Designing a minibinder against a DUF2857 domain-containing protein

How do you grip a surface that changes its chemistry every few residues? This site, on a DUF2857 domain-containing protein from Gammaproteobacteria, runs from acidic side chains across small, mostly nonpolar ones to arginines, with greasy patches and loops beyond. A binder has to meet each in the right order. Every structure and binding effect I describe is computed, and however plausible, none has been measured.

Here is the target: MNYQTEFALHTLMYVSRMAAEGDFDTPHQLGLRNDQIEKILALSTQEIHEMAMTTKARYMRILFDADALDTAMMVCGRRIRQRELIIQLLTAGASLPVMRTLFGLTSADTASYRKYLNLPKADGRPFIPSEAEQVKIWELWKATDQEPIGIAERLLHVHRETQIKISAIWPLIQTWFASDLDGRC

And here is the 66-residue starting binder: MRVRIIYGDGTSVEVEMSREELERLAELVAEAVRAAGGRMEPYELDNAIDDALLEVAAERRRRRQR

Predicted complex (target, then binder):
Amino acid sequence: MNYQTEFALHTLMYVSRMAAEGDFDTPHQLGLRNDQIEKILALSTQEIHEMAMTTKARYMRILFDADALDTAMMVCGRRIRQRELIIQLLTAGASLPVMRTLFGLTSADTASYRKYLNLPKADGRPFIPSEAEQVKIWELWKATDQEPIGIAERLLHVHRETQIKISAIWPLIQTWFASDLDGRC
Amino acid sequence: MRVRIIYGDGTSVEVEMSREELERLAELVAEAVRAAGGRMEPYELDNAIDDALLEVAAERRRRRQR
């Protein structure tokens, strides 16, 4: 199978549909002239199919933007790593507030992740760490201020060192952030 | 030059960018923040950075065409 024939068929059908809807701008972006668009619009489906088969569609060439593709692949890779962080935080006892703030997850999204991971239902009872635990959390959090890691990784570090659930850590961190930001305002 | 961008969630990417492209990236992100009313949640800012990176890459192609 000639891959150009397959893409030519779909592209010609697309151009015909766009032109029939009054959109000549999209076909122009593909490199077509007005006279060519009008001829394509006048073709039947069978004639379009014949055109795609004729000369193995040598009149069309598909090229990737290599730099843009590299960038897109890099961004996708980051979002896959983000999913790994989501899983780690939920396993460490994160609740909806931190998941919404860091990742934009809805309640339904978070519930779906919990079901997928076979995690227990969210603990609705608030837990306030002791004063000694709060001091430990603060020290561990501050020790990572200068490290090139983000909030999720910092929370996981504190969790691993204290065994305190993320749902108990996050409100303390938010209180400290709010105090710092207010100090600048 | 090689730039490492660290996102709010702690993930990162490494990108080869000129100084002009880095400045353009910063402009695009600032524009997105203004469009959002001057504040963004961490995930919104991270998404804005992704969009800006994709736009800078697309603009690079246009500059290379004559």

The binder lays its second helix along the site, with its two strands alongside. Mutations are always in the binder, and each mutant is compared with the parent sequence, meaning the best design so far.

We begin with Arg61Val + Arg64Asn. These arginines form salt bridges with target Asp65 and Asp67, respectively. In the prediction, the pair appears to have no real effect on binding, and the parent stays. Val61 still rests against Asp65, while Asn64 makes no lasting contact. Perhaps these bridges are worth little because water competes for them.

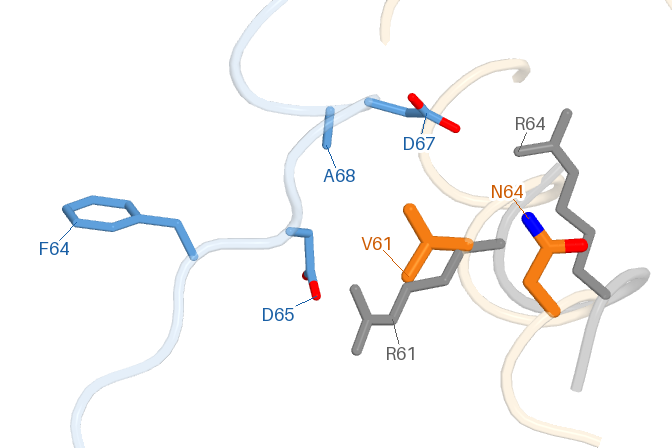
Arg61Val + Arg64Asn near target Asp65 and Asp67, with old side chains in gray, new ones in orange and target residues in blue. In every panel, a dashed line is a polar contact in that particular model; the discussion ignores those that don't recur across predictions.

Next is Tyr7Lys + Tyr43Glu. Tyr7 lies against target Arg78, and Tyr43 against target Phe103 and Gly104. This mutant is predicted to be a far weaker binder than the parent, and cannot be placed reliably on the target. Lysine beside arginine and a carboxylate beside phenylalanine both look unfavorable, but we cannot divide the blame.

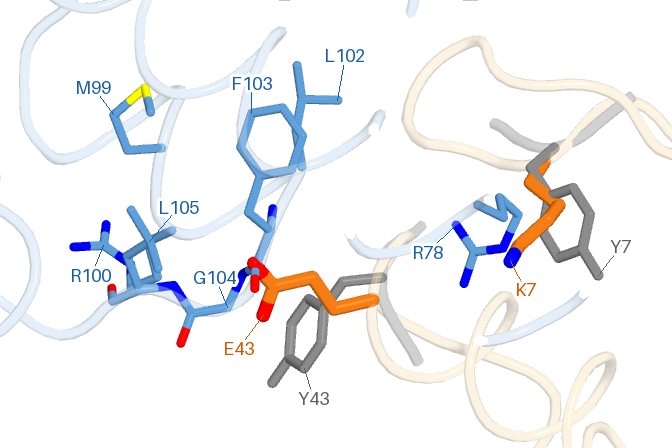
Tyr43Glu + Tyr7Lys, laid onto the earlier design's pose, with target Arg78, Phe103 and Gly104.

Now take Ser12Thr + Asp50Ala. Ser12 has no regular partner, whereas Asp50 touches target Val75 and pairs with target Arg78 and Arg79. The modelled interaction suffers, and no dependable arrangement emerges. Losing the carboxylate that answers those arginines is the likelier cause, although it is not tested alone.

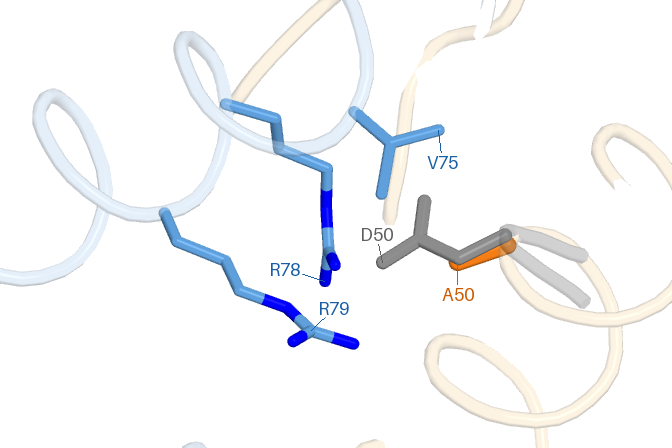
Asp50Ala with target Val75, Arg78 and Arg79.

In Gly10Arg + Leu53Tyr, the glycine only grazes target Ile149 and Gly150, and the leucine grazes target Thr71 and Met74. Under these mutations, predicted binding is worse, and the binder's placement is again uncertain. Either larger side chain might crowd the interface, or the hairpin might need its flexible glycine.

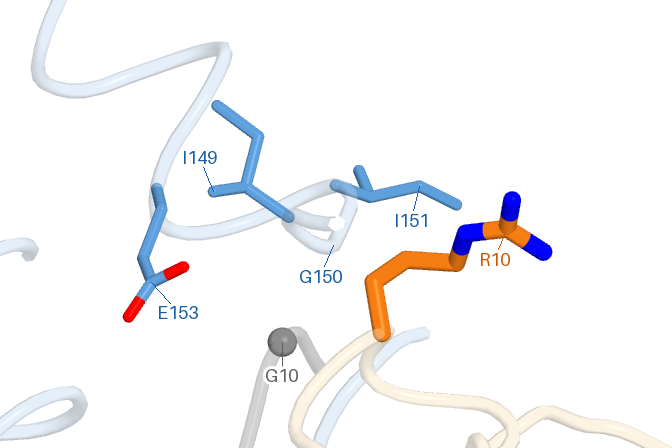
Gly10Arg, laid onto the earlier design's pose, with target Ile149, Gly150, Ile151 and Glu153.

Leu54Tyr changes a residue that sits on target Thr71 and Ala72. This mutant shows improved binding in the prediction and becomes the parent sequence. Tyrosine keeps the same partners, and its broad ring may cover these small residues well. Elsewhere, binder Asp9, Thr11 and Pro42 gain contact with target Phe103, Gln82 and Leu102, respectively, so the benefit need not be local.

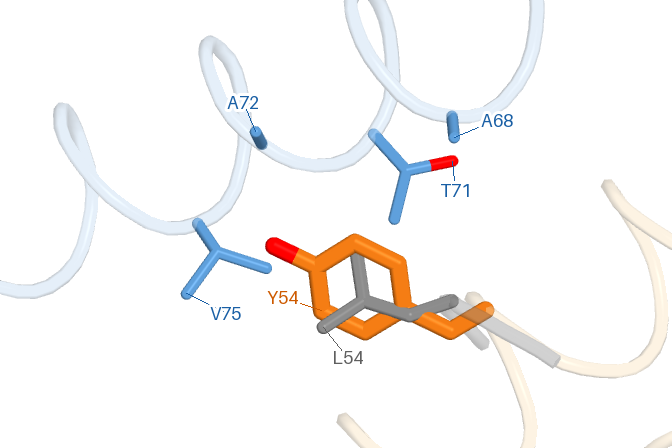
Leu54Tyr with target Ala68, Thr71, Ala72 and Val75.

Then comes Ser12Tyr + Asp46Asn. In this parent, Ser12 brushes target Arg78 and Asp46 has no stable contact. The effect on the binder's predicted hold? It is tighter, so we carry both forward. Tyr12 makes a backbone hydrogen bond to target Arg81, and Asn46 lightly touches target Arg78, Gln82 and Leu102. Meanwhile, binder Ile6 and Gly8 lose their contacts with target Pro148 and Ile151. That exchange does not clearly explain the gain.

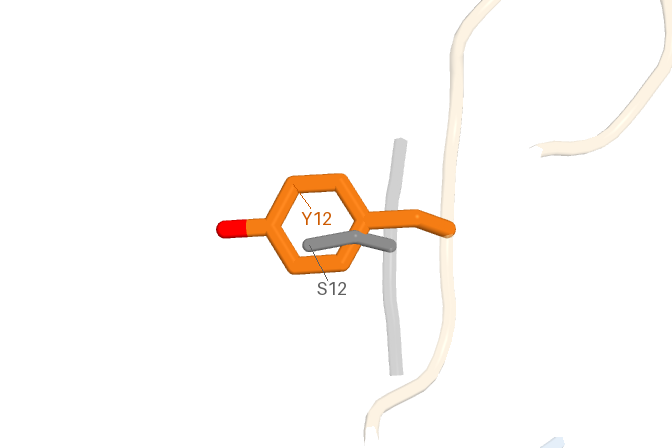
Ser12Tyr, with no target residue close enough to be drawn.

Glu41Gly + Glu55Gln removes two negative charges. Glu41, in the loop before the second helix, skims target Thr101, while Glu55 has no lasting partner. The pair appears to improve predicted binding greatly, and this is our new parent. Gly41 only skims Thr101 and Leu102, and Gln55 stays free, but the binder shifts. Its Asp9 leaves target Arg78, Gln82 and Phe103 to settle against target Gly150 and hydrogen-bond with Ile151, backbone to backbone, despite approaching the like charge of target Glu153. A more flexible loop or the reduced charge may allow this new seating.

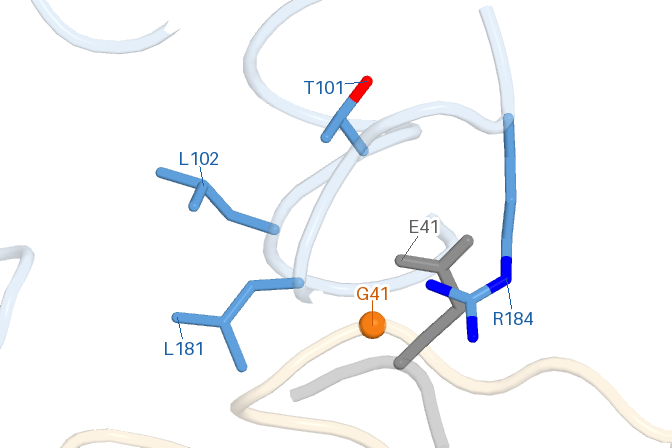
Glu41Gly with target Thr101, Leu102, Leu181 and Arg184.

Tyr54Leu restores the original residue where the ring now covers target Ala68, Thr71 and Ala72. This mutant is predicted to be a far weaker binder than the parent. Leucine loses Ala68, the binder shifts, and its Asp9 abandons the target's Ile151 loop for its former partners. The ring may therefore help steady the new seating, at least in this sequence.

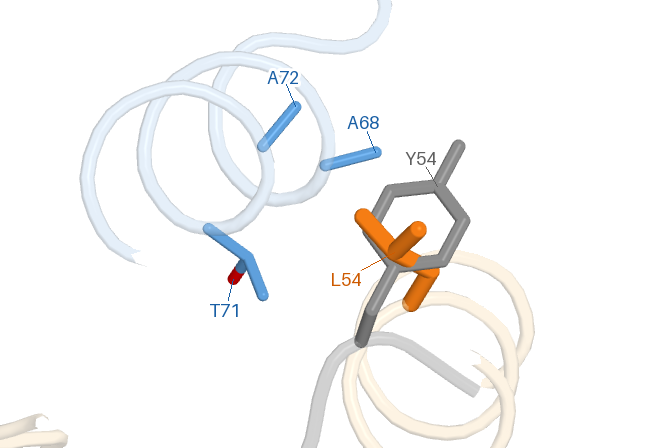
Tyr54Leu with target Ala68, Thr71 and Ala72.

Consider Asn47Tyr + Arg60Asp. Asn47 hydrogen-bonds to target Arg79 and Gln82, and Arg60 pairs with target Asp67. The computed interaction suffers. Tyr47 leans on Arg79 without those hydrogen bonds, Asp60 finds no partner, and binder Arg64 also loses its bridge to Asp67. Both the missing bonds and an acid placed near an acid could contribute.

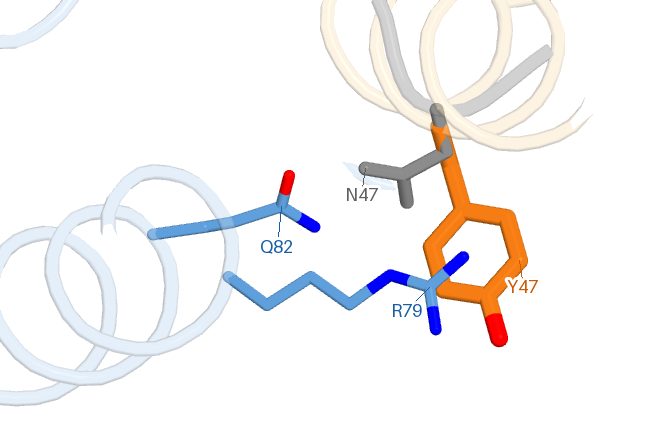
Asn47Tyr with target Arg79 and Gln82.

With Tyr54Leu + Ala58Arg, we again replace the ring over target Ala68, Thr71 and Ala72, along with an alanine that grazes target Asp65 and Ala68. Under this pair, predicted binding is essentially unaffected, and the parent stays. Leu54 touches Thr71, Ala72 and Val75, binder Ala57 picks up Ala68, and Arg58 holds nothing steadily. That repacking may compensate, though how the arginine would bring it about is unclear. The cost of leucine evidently depends on its surroundings.

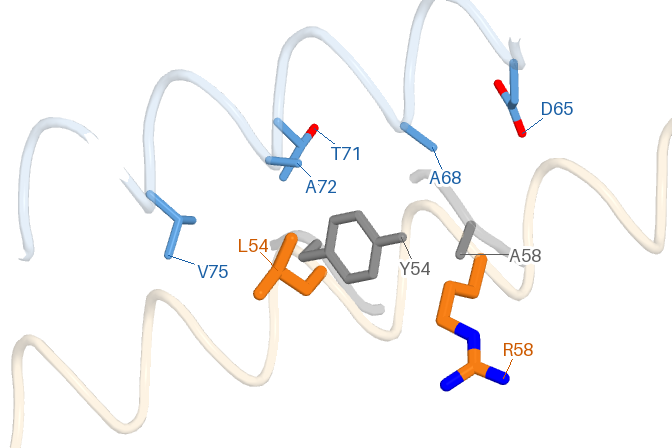
Tyr54Leu + Ala58Arg with target Asp65, Ala68, Thr71, Ala72 and Val75.

Tyr54Phe + Arg61Gln alters that same ring and the arginine bridged to target Asp65. The mutant shows about the same predicted binding, and is not adopted. Phenylalanine keeps tyrosine's partners, and Gln61 touches Asp65 without the bridge. Both the hydroxyl and this charge seem dispensable.

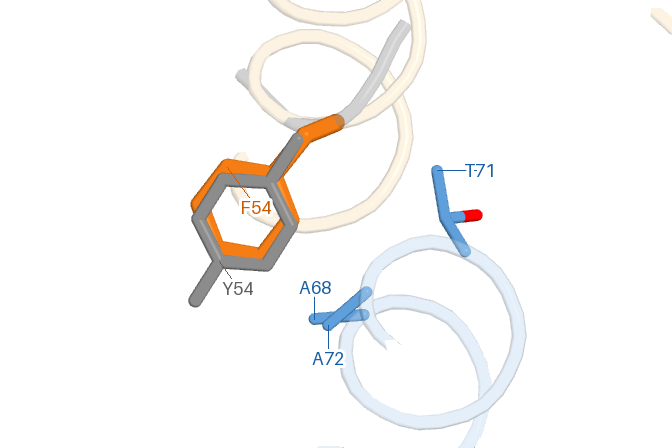
Tyr54Phe with target Ala68, Thr71 and Ala72.

In Tyr12Ser + Ala58Arg, Tyr12 by now has no persistent contact, and Ala58 grazes target Asp65 and Ala68. What happens to the modelled hold? It is neither tighter nor looser, so we keep the parent. Ser12 is unengaged too, and Arg58 merely grazes the same residues, suggesting that both positions are peripheral.

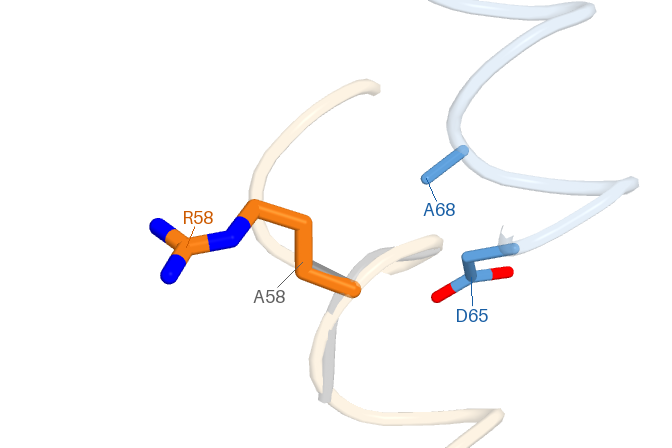
Ala58Arg with target Asp65 and Ala68.

Asp9Phe changes the hairpin residue that meets target Gly150 and the Ile151 backbone, close to target Glu153. The mutation appears to impair predicted binding severely, leaving no trustworthy placement. It removes a possible repulsion, but aspartate often stabilizes tight turns, and a bulky ring may distort this one or block the backbones' approach.

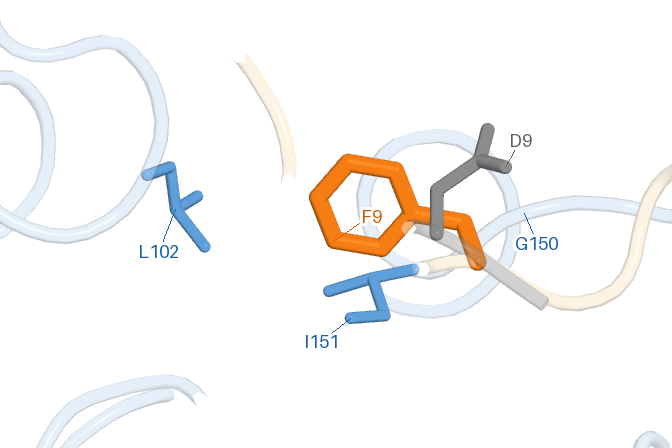
Asp9Phe, laid onto the earlier design's pose, with target Leu102, Gly150 and Ile151.

Now Asn47Asp + Arg61Asn. Asn47 hydrogen-bonds to target Arg79 and Gln82, while Arg61 bridges to target Asp65. This mutant is predicted to be a much weaker binder than the parent. Yet Asp47 forms a salt bridge with Arg79, and Asn61 hydrogen-bonds to Asp65, so the contacts explain little. Since position 61 tolerates other replacements, I suspect Asp47, which loses Gln82 and adds charge near the binder's own Asp50 and Asp51.

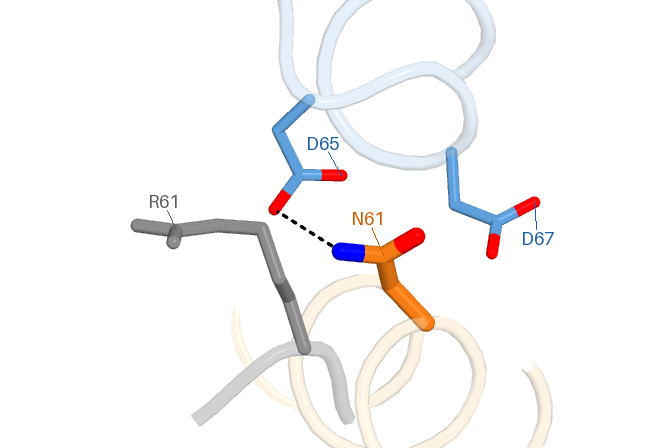
Arg61Asn with target Asp65 and Asp67.

Take Tyr43Asp + Ala57Leu. Tyr43 nestles among target Gln82, Leu102, Phe103 and Ala152, hydrogen-bonding to the backbones of Leu102 and Ala152. Ala57 touches target Asp67. The predicted interaction suffers badly. Asp43 only brushes Phe103, and although Leu57 adds contacts with target Ala68 and Thr71, the binder shifts and its Asp9 leaves the Ile151 loop. A short acid probably cannot fill the tyrosine's place, though the larger leucine may also push the helix aside.

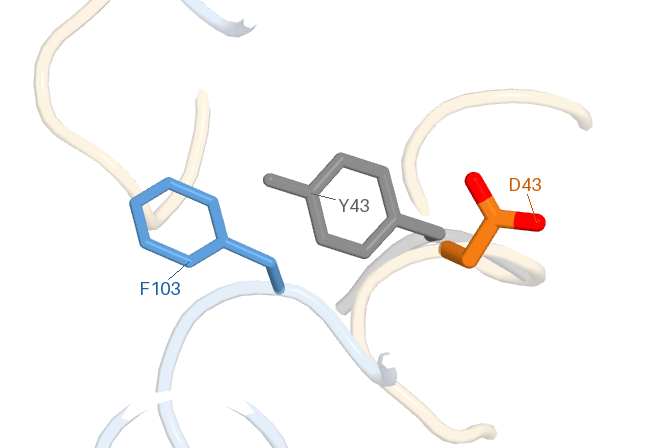
Tyr43Asp with target Phe103, the old binder laid onto the new pose.

Ala57Asn + Arg64Glu changes two residues that meet target Asp67, the first by touch and the second by salt bridge. Under these mutations, computed binding is worse. Asn57 hydrogen-bonds to target Thr71 and binder Arg61 reaches target Ala68, but Glu64 has no partner and binder Arg60 loses its bridge as well. Since asparagine at 64 is tolerated earlier, the trouble may be the reversed charge or the larger residue at 57.

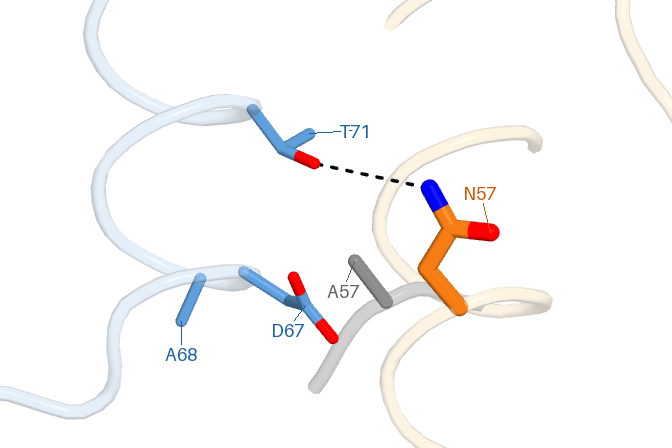
Ala57Asn with target Asp67, Ala68 and Thr71.

Tyr54Trp + Arg60Tyr replaces the ring over target Ala68, Thr71 and Ala72, and the arginine paired with target Asp67. The mutant shows reduced binding in the model. Tryptophan keeps the same partners, whereas Tyr60 makes no lasting contact. The lost bridge is the simpler explanation, but tryptophan's bulk could matter too.

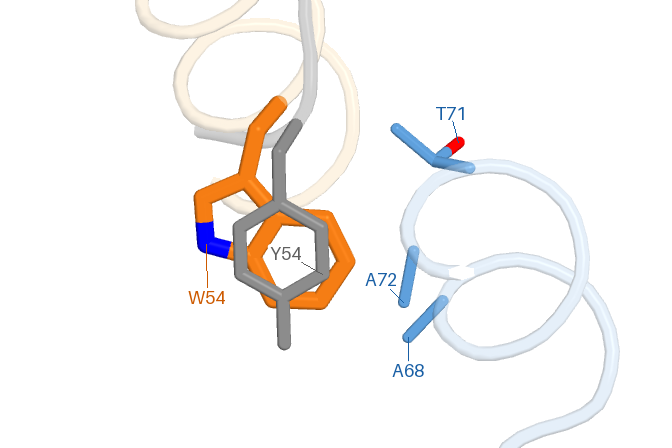
Tyr54Trp with target Ala68, Thr71 and Ala72.

In Gly8Ile + Arg39Tyr, both positions lie in loops, with Gly8 just reaching target Ile151 and Arg39 unengaged. And the predicted hold? It is far looser. Ile8 does press on Ile151, and Tyr39 stays free, but the binder shifts. Its Tyr43 gains a backbone hydrogen bond to target Gln82 and contact with Leu85, while its Asp9 and Thr11 lose the target loop from Ile149 to Ile151. A branched side chain plausibly strains a turn that suits glycine, although Tyr39 may share responsibility.

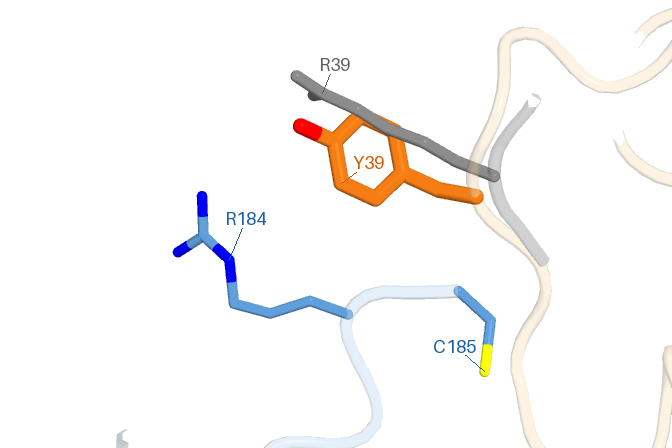
Arg39Tyr with target Arg184 and Cys185.

The best design, then, carries Ser12Tyr + Glu41Gly + Asp46Asn + Leu54Tyr + Glu55Gln. It is predicted to bind far better than the start, with a confidently modelled interface.

Its sequence is: MRVRIIYGDGTYVEVEMSREELERLAELVAEAVRAAGGRMGPYELNNAIDDALYQVAAERRRRRQR

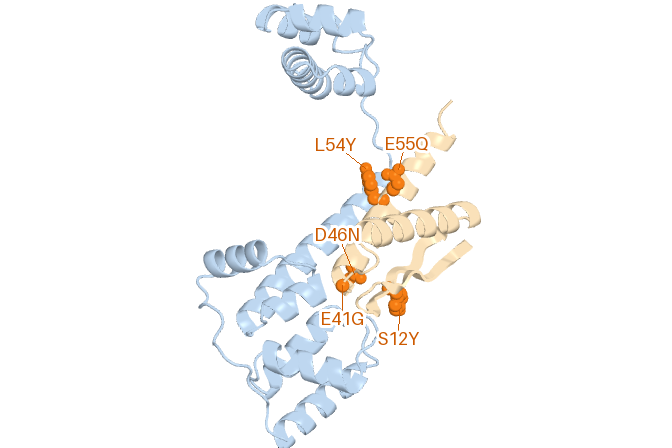
The whole final complex, with the target pale blue, the binder pale orange and the side chains that differ from the start as orange spheres.

So what does this target want? Along the binder's second helix, the predictions favor tyrosine at 43 against target Leu102 and Phe103, a neutral amide at 47 for target Arg79 and Gln82, and acids at 50 and 51 facing target Arg78 and Arg79. They favor tyrosine or phenylalanine at 54 over target Ala68, Thr71 and Ala72, with leucine adequate only in some settings. Farther along, they lean toward a small residue at 57 and arginine at 60 for target Asp67, while the bridges from 61 and 64 seem more expendable.

In the binder's hairpin, they favor Tyr7 against target Arg78 and a compact Gly8, Asp9 and Gly10 turn that meets the target's Ile151 backbone. Gly41 and Gln55 are favored as a pair. What they disfavor is bulk in that turn and acids at 43, 47, 60 or 64, though most of this evidence comes from paired mutations. Above all, the predictions favor preserving how the whole binder sits, since a new local contact often comes with larger losses elsewhere.